Side-chain substitutions in a minibinder for molybdenum cofactor guanylyltransferase

This site on the molybdenum cofactor guanylyltransferase from Sphingomonadaceae is mostly loop, rich in arginine and glycine, with a few glutamates and hydrophobic residues mixed in. A binder has to accommodate those charges and exposed backbone groups while finding something to pack against. All structures here are predicted, and every effect on binding is a computational judgment of the modelled interface, not a measurement.

Target sequence: MRILVLAGGEGRRIGGLKPQRLLGGESLLDRALRFARAWSDEVEVADGGSDAPGIGGPLGAVAGALAKGGDFLTIACDMPFLPHDLAERLARTEAAAALAESGGRLHPVCALWRARAADGLAAYLATGRRSLHGFAEAVGYEAVEWGTDPVDAFFNINDEDDLARAEAMLSNAL

Starting 76-residue minibinder: QKPWEVEVLSDDEILVDIMPSRPDRKKADKKWFKKQIELALKEMDKKGFELEDPKKYEKQMKSGRSVDLILRRKKQ

Predicted complex (target, then binder):
């Protein structure tokens, strides 16, 4: 299964930290790559270079990957504590898209995209919408929920306070 | 917790996606979306972003569905 790591503008939130920022001495990007390589030998970074032309954000990266055919998993590098069963549990679904969920909140950037999702892309873009969540709605998705106790595995780093919290979480896990 | 996500489209352009949590999805009617959009726009205004095309946004709001808010960095 291909894994696409969202690292450029398409995977960052406003005010989010760059993928090169360090957590426990390892960049967020390198950490995400290490996690992805535990699941697959086919890992790619979406940094804007392979995005579909004229589609910004995470959807641009997903569209580019859909054009290559086959199924693929997306992850964001600003979520440093992703669960090791992410790929396995998302793969148990049958929908065109399987989205991770925790605490009642969807994480469209942590999703399995099946090849047939490509059939809905042109119609979705014609609506004028560009959100990744909206695309998942348009093609049909299943949500797969993880618990949040003792911590939310989908905790994401948006600013320096979040990075400090992530450093503390990493130290407690040791 | 805020029921919206922010996606970066470019250096000057962001997308705000109003995304109801699971408890709110069945309750998310036009009035709920209008309220969340107003709150999100106020917060993004403080961060220096404004609606790129207010007329497009008004049409999307009438649908009563999930709404993509496209915002552009304010000019000095």
């Amino acid at each position: 299964m291909r894994i696409l790591v969202l690292a450029g503008g398409e995977g960052r939130r406003i005010g989010g930290l760059k993928p090169q920022r360090l957590l426990g001495g390892e960049s967020l990007l390198d950490r995400a790559l290490r996690f992805a390589r535990a699941w697959s030998d086919e890992v790619e970074v979406a940094d804007g270079g392979s995005d579909a032309p004229g589609i910004g954000g995470p959807l641009g990266a997903v569209a580019g990957a859909l054009a290559k055919g086959g199924d693929f998993l997306t992850i964001a590098c600003d979520m440093p504590f992703l669960p090791h069963d992410l790929a396995e549990r998302l793969a148990r679904t049958e929908a065109a898209a399987a989205l991770a969920e925790s605490g009642g909140r969807l994480h469209p950037v942590c999703a399995l995209w099946r090849a047939r999702a490509a059939d809905g892309l042109a119609a979705y873009l014609a609506t004028g919408r560009r959100s990744l969540h909206g695309f998942a709605e348009a093609v049909g998705y299943e949500a797969v929920e993880w618990g949040t106790d003792p911590v939310d595995a989908f905790f994401n780093i948006n600013d320096e306070d979040d990075l400090a919290r992530a450093e503390a979480m990493l130290s407690n896990a040791l | 917790q805020k029921p919206w996500e922010v996606e970066v489209l470019s250096d000057d352009e962001i997308l705000v996606d109003i995304m109801p949590s699971r408890p709110d999805r069945k309750k998310a009617d036009k009035k709920w979306f209008k309220k969340q959009i107003e709150l999100a726009l106020k917060e993004m205004d403080k961060k220096g972003f404004e609606l790129e095309d207010p007329k497009k946004y008004e049409k999307q709001m009438k649908s009563g569905r999930s709404v993509d808010l496209i915002l552009r960095r304010k000019k000095q």

Each mutant is built on, and compared with, the best design so far, which I call the template.

1. Aspartate goes in place of binder Glu7, a strand residue that packs on target Pro58 and hydrogen-bonds to the Leu132 backbone. One would expect this mutant to bind about as tightly as the template, which stays. The shorter acid keeps Pro58 but loses the hydrogen bond, suggesting that bond is dispensable.

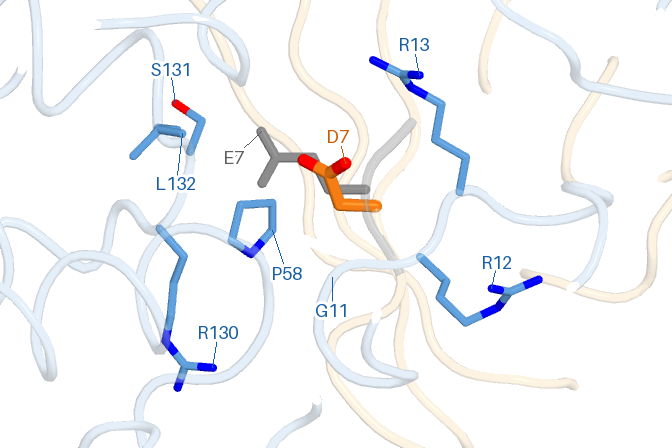
Aspartate in place of Glu7 near target Pro58 and Leu132, with the old side chain gray, the new one orange and target residues blue. In every panel, a dashed line is a polar contact in that particular model; the discussion ignores those that don't recur across predictions.

2. Leucine goes in place of binder Asp68, a strand residue that salt-bridges target Arg129 and hydrogen-bonds to Ser131 and the backbone of Arg130 and Ser131. This yields a far looser predicted binder and is dropped. The complex cannot be modelled with confidence, plausibly because leucine, though similar in size, can replace none of that polar network.

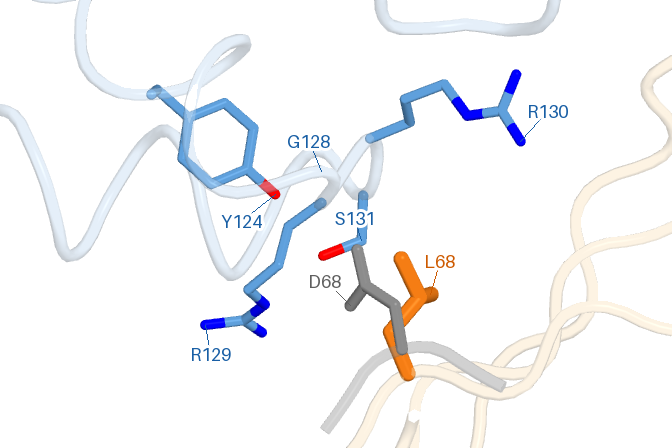
Leucine in place of Asp68, with target Arg129, Arg130 and Ser131.

3. Leucine goes in place of binder Arg25, a helix residue that salt-bridges target Glu101 and packs on Leu106. Versus the template, this is probably an equally good binder, and it is not kept. Leu25 makes no lasting contact, but binder Gln60 and Ser66 pick up target Arg129, which may offset the losses here and elsewhere.

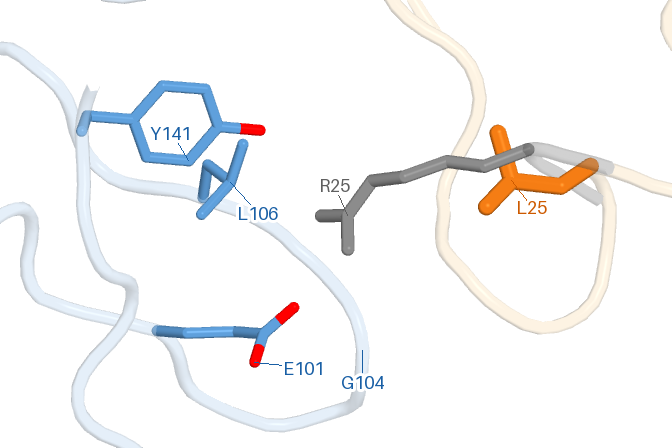
Leucine in place of Arg25, with target Glu101 and Leu106.

4. Two binder loop residues change: phenylalanine in place of Met19, which packs on target Leu106, Pro108 and His133, and lysine in place of Arg65, which has no stable contact. The short version: likely better binding, so this becomes the template. Phe19 packs on target Arg105, Leu106 and His133 and hydrogen-bonds to Arg105 through its backbone, while Lys65 rests on Glu137. This mutant alone cannot apportion the credit.

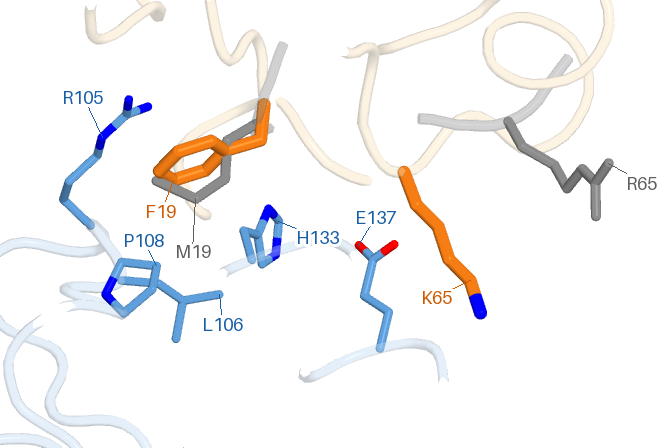
Phenylalanine in place of Met19 and lysine in place of Arg65, with target Arg105, Leu106, His133 and Glu137.

5. Valine goes in place of binder Leu9, a strand residue lying against target Gly56. With it introduced, predicted affinity holds steady and the template stands. Valine reaches Gly56 too, so leucine's extra length seems unnecessary.

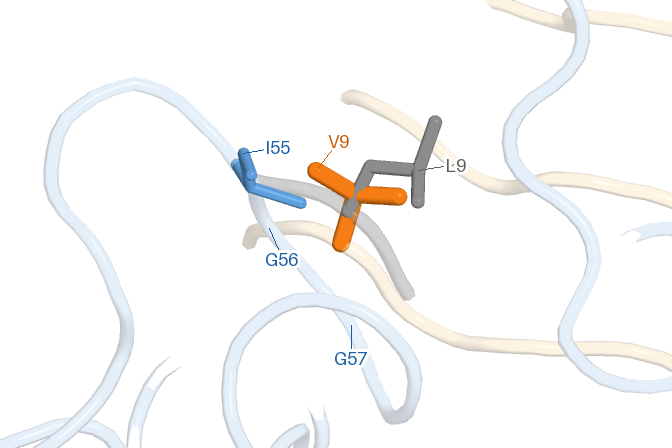
Valine in place of Leu9, with target Gly56.

6. Methionine goes back in place of binder Phe19, which touches target Arg105, Leu106 and His133. With it in place, modelled binding is weaker, so Phe19 stays. Methionine packs on Pro108 and His133 but loses Arg105 and Leu106. Since Lys65 is still present, this isolates a benefit from phenylalanine, perhaps because its flat ring spans the patch better.

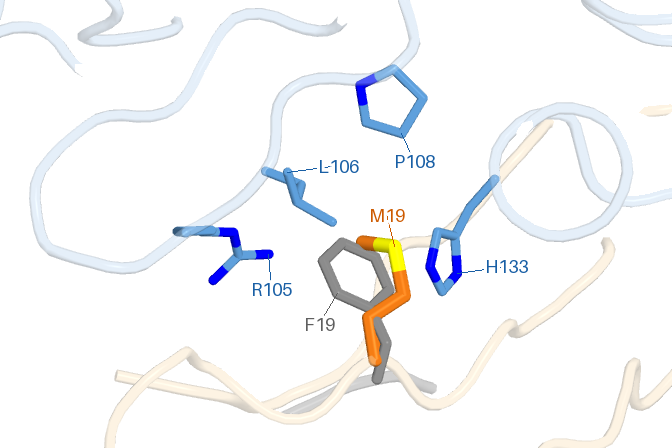
Methionine in place of Phe19, with target Arg105, Leu106, Pro108 and His133.

7. Phenylalanine goes in place of binder Val8, a strand residue packing on target Arg12 and Arg13. One would expect binding just as tight as the template's, and valine stays. Phe8 adds packing on target Ile14 and a backbone hydrogen bond with Arg12. There seems to be room for bulk, but no reward.

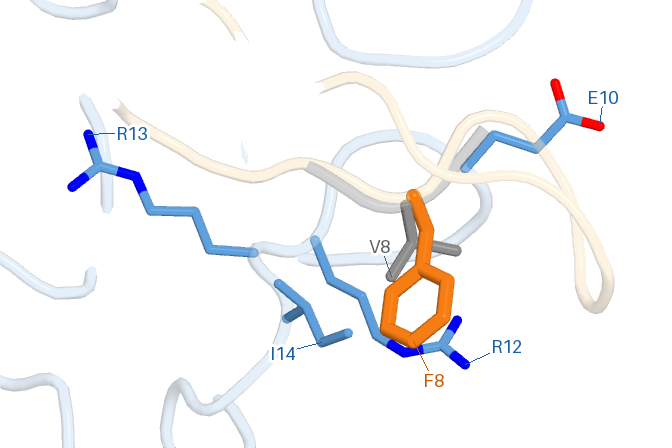
Phenylalanine in place of Val8, with target Arg12, Arg13 and Ile14.

8. Histidine goes in place of binder Arg25, the salt-bridge partner of target Glu101. This yields a looser predicted binder and is set aside. His25 has no steady hold on the target. Leucine also lost the bridge, on an earlier template, without penalty, so that loss alone does not explain the result.

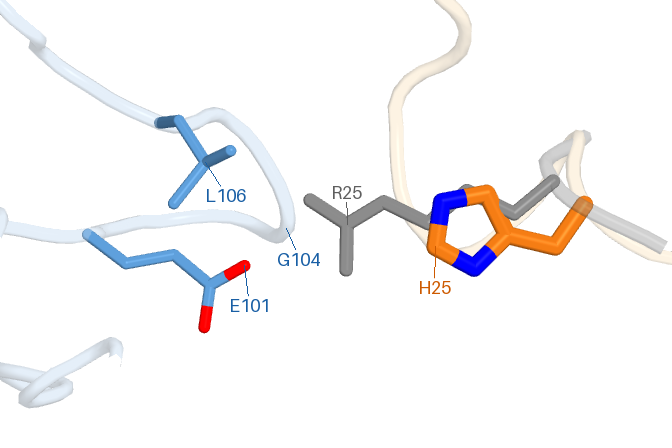
Histidine in place of Arg25, with target Glu101 and Leu106.

9. Tyrosine goes in place of binder Phe19, on target Arg105, Leu106 and His133. Versus the template, it probably binds equally well, and phenylalanine remains. Tyrosine keeps the packing and adds hydrogen bonds to Arg105 and the Leu106 backbone. The shared ring appears to be what counts, and the new bonds may only repay the cost of displacing water.

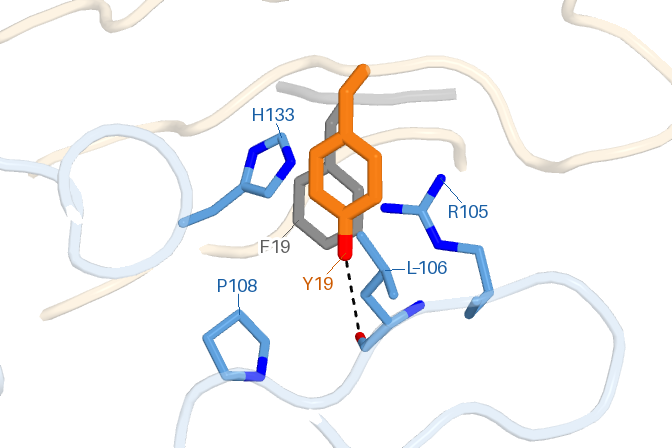
Tyrosine in place of Phe19, with target Arg105, Leu106 and His133.

10. Valine goes in place of binder Phe19, on that same patch, and asparagine in place of Ser66, a loop residue hydrogen-bonded to target Arg129 and Glu137. In short, binding is likely worse, and neither is kept. Val19 reaches only His133, and Asn66 merely grazes Arg129. Either loss could be responsible.

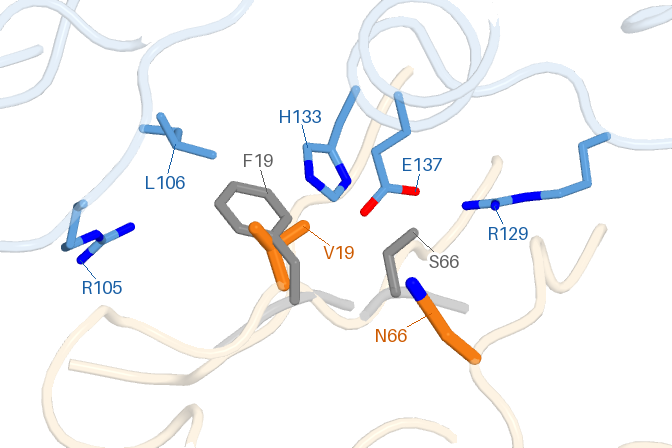
Valine in place of Phe19 and asparagine in place of Ser66, with target Arg105, Arg129, His133 and Glu137.

11. Isoleucine goes in place of binder Val8, against target Arg12 and Arg13, and alanine in place of Leu15, a strand residue packing on target Arg130 and Ser131. With these introduced, computed affinity falls sharply, and the pair is discarded. Ile8 keeps its packing and gains a backbone hydrogen bond with Gly57, while Ala15 loses touch with the target. I suspect the alanine, though it is not tested alone.

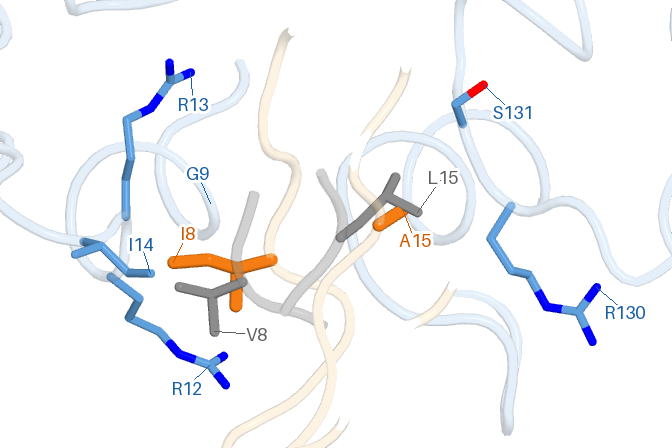
Isoleucine in place of Val8 and alanine in place of Leu15, with target Arg12, Arg13, Arg130 and Ser131.

12. Asparagine goes in place of binder Ser21, a loop residue brushing target Gly104 and Arg105, and glutamate in place of Gln60, a helix residue that packs on and hydrogen-bonds to target Arg129. With both in place, predicted binding is much weaker, so the template stays. Asn21 engages Arg105 and Leu106, but binder Phe19 loses Arg105, and Glu60 leaves Arg129 despite its complementary charge. Asn21 may compete with Phe19, but the two effects cannot be separated.

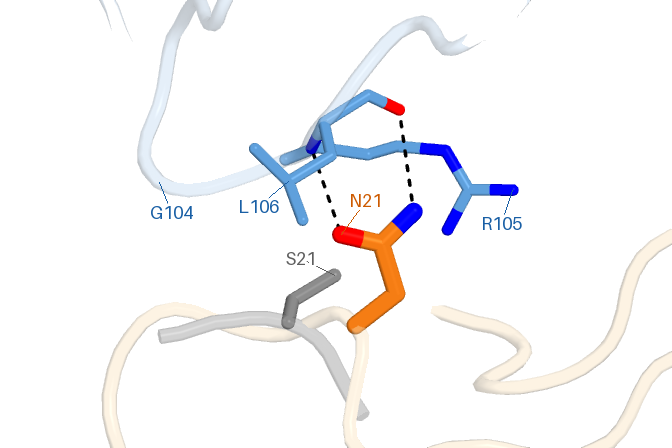
Asparagine in place of Ser21, with target Gly104, Arg105 and Leu106.

13. Serine goes in place of binder Asp17, a strand residue packing on target Ser131. One would expect this mutant to bind more tightly, and it becomes the template. Ser17 only skims Ser131 and His133, while binder Glu7 gains a salt bridge to target Arg13. Perhaps the gain comes from removing a charge that was costly to bury.

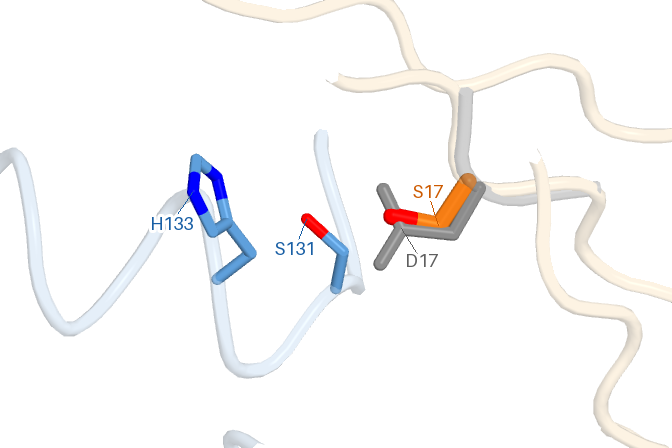
Serine in place of Asp17, with target Ser131 and His133.

14. Glutamine goes in place of binder Glu5, a strand residue salt-bridged to target Arg105. This yields a looser binder in the prediction, so Glu5 stays. Gln5 hydrogen-bonds to the Leu106 backbone instead, while binder Glu7 loses target Arg13 and Val8 loses Arg12. The negative charge probably helps anchor this whole strand.

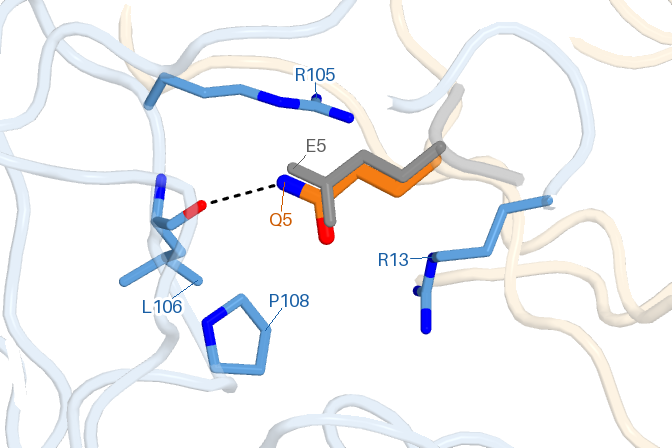
Glutamine in place of Glu5, with target Arg13, Arg105 and Leu106.

15. Valine goes in place of binder Leu15, which packs on target Arg130 and Ser131. Versus the template, this is probably the stronger binder, and it takes over. Val15 keeps Ser131, binder Leu9 picks up Arg130, and Glu7 trades Arg13 for Ser131 and the Leu132 backbone. A compact, strand-favoring side chain may let its neighbors settle in while retaining the contact that alanine lacked.

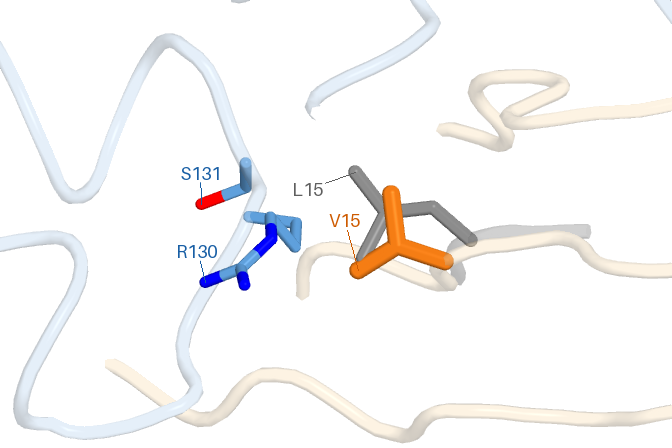
Valine in place of Leu15, with target Arg130 and Ser131.

16. Asparagine goes in place of binder Lys47, a helix residue packing on target Ile14. The short version: likely no change in binding, and lysine stays. Asn47 hardly reaches target Ile14, and binder Val6 loses it too, which suggests these contacts are peripheral.

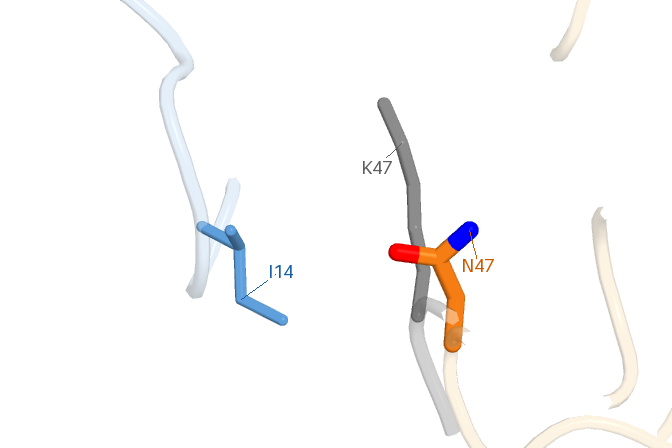
Asparagine in place of Lys47, with target Ile14.

17. Tyrosine goes in place of binder Ser21, now hydrogen-bonded to target Arg105, and asparagine in place of Lys65, which lightly touches target Glu137. With these introduced, modelled affinity drops steeply, and neither is carried forward. Tyr21 bonds to and packs on Arg105, and Asn65 packs on Glu137, but binder Phe19 loses Pro108 and its backbone bond to Arg105. This echoes mutant 12, although again a second substitution clouds the cause.

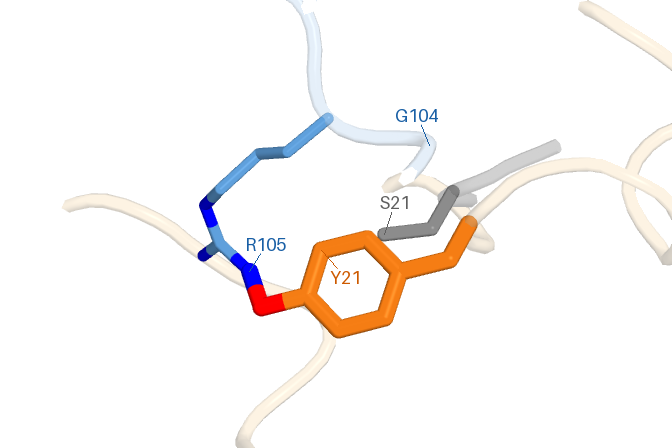
Tyrosine in place of Ser21, with target Gly104 and Arg105.

The best design is mutant 15, which carries Val15, Ser17, Phe19 and Lys65. Its interface is confidently modelled, and it is predicted to bind far better than the starting design.

Final sequence: QKPWEVEVLSDDEIVVSIFPSRPDRKKADKKWFKKQIELALKEMDKKGFELEDPKKYEKQMKSGKSVDLILRRKKQ

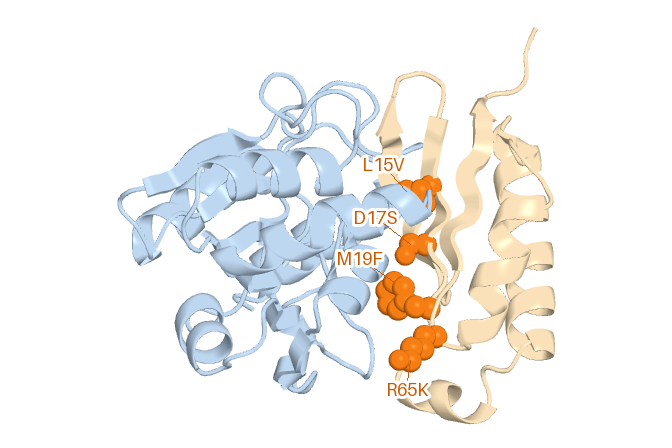
The final complex, with the target pale blue, the binder pale orange and side chains that differ from the start as orange spheres.

For this target, the predictions favor acids at binder position 68, against the target's Arg129–Ser131 loop, and at position 5, facing Arg105. They favor phenylalanine or tyrosine at 19, over target Arg105 and His133, and, beside Ser131, a compact valine at 15 and a small neutral serine at 17. Binder Arg22 bridges target Glu101 and Glu145 in both the starting and final models, but is never varied. Positions 7, 8, 9 and 47 tolerate the substitutions tried.

The predictions argue against leucine at 68, glutamine at 5, methionine at 19 and histidine at 25. More tentatively, since the evidence comes from double mutants, they discourage shrinking 15 to alanine, enlarging Ser21, or disturbing Gln60 and Ser66 at target Arg129.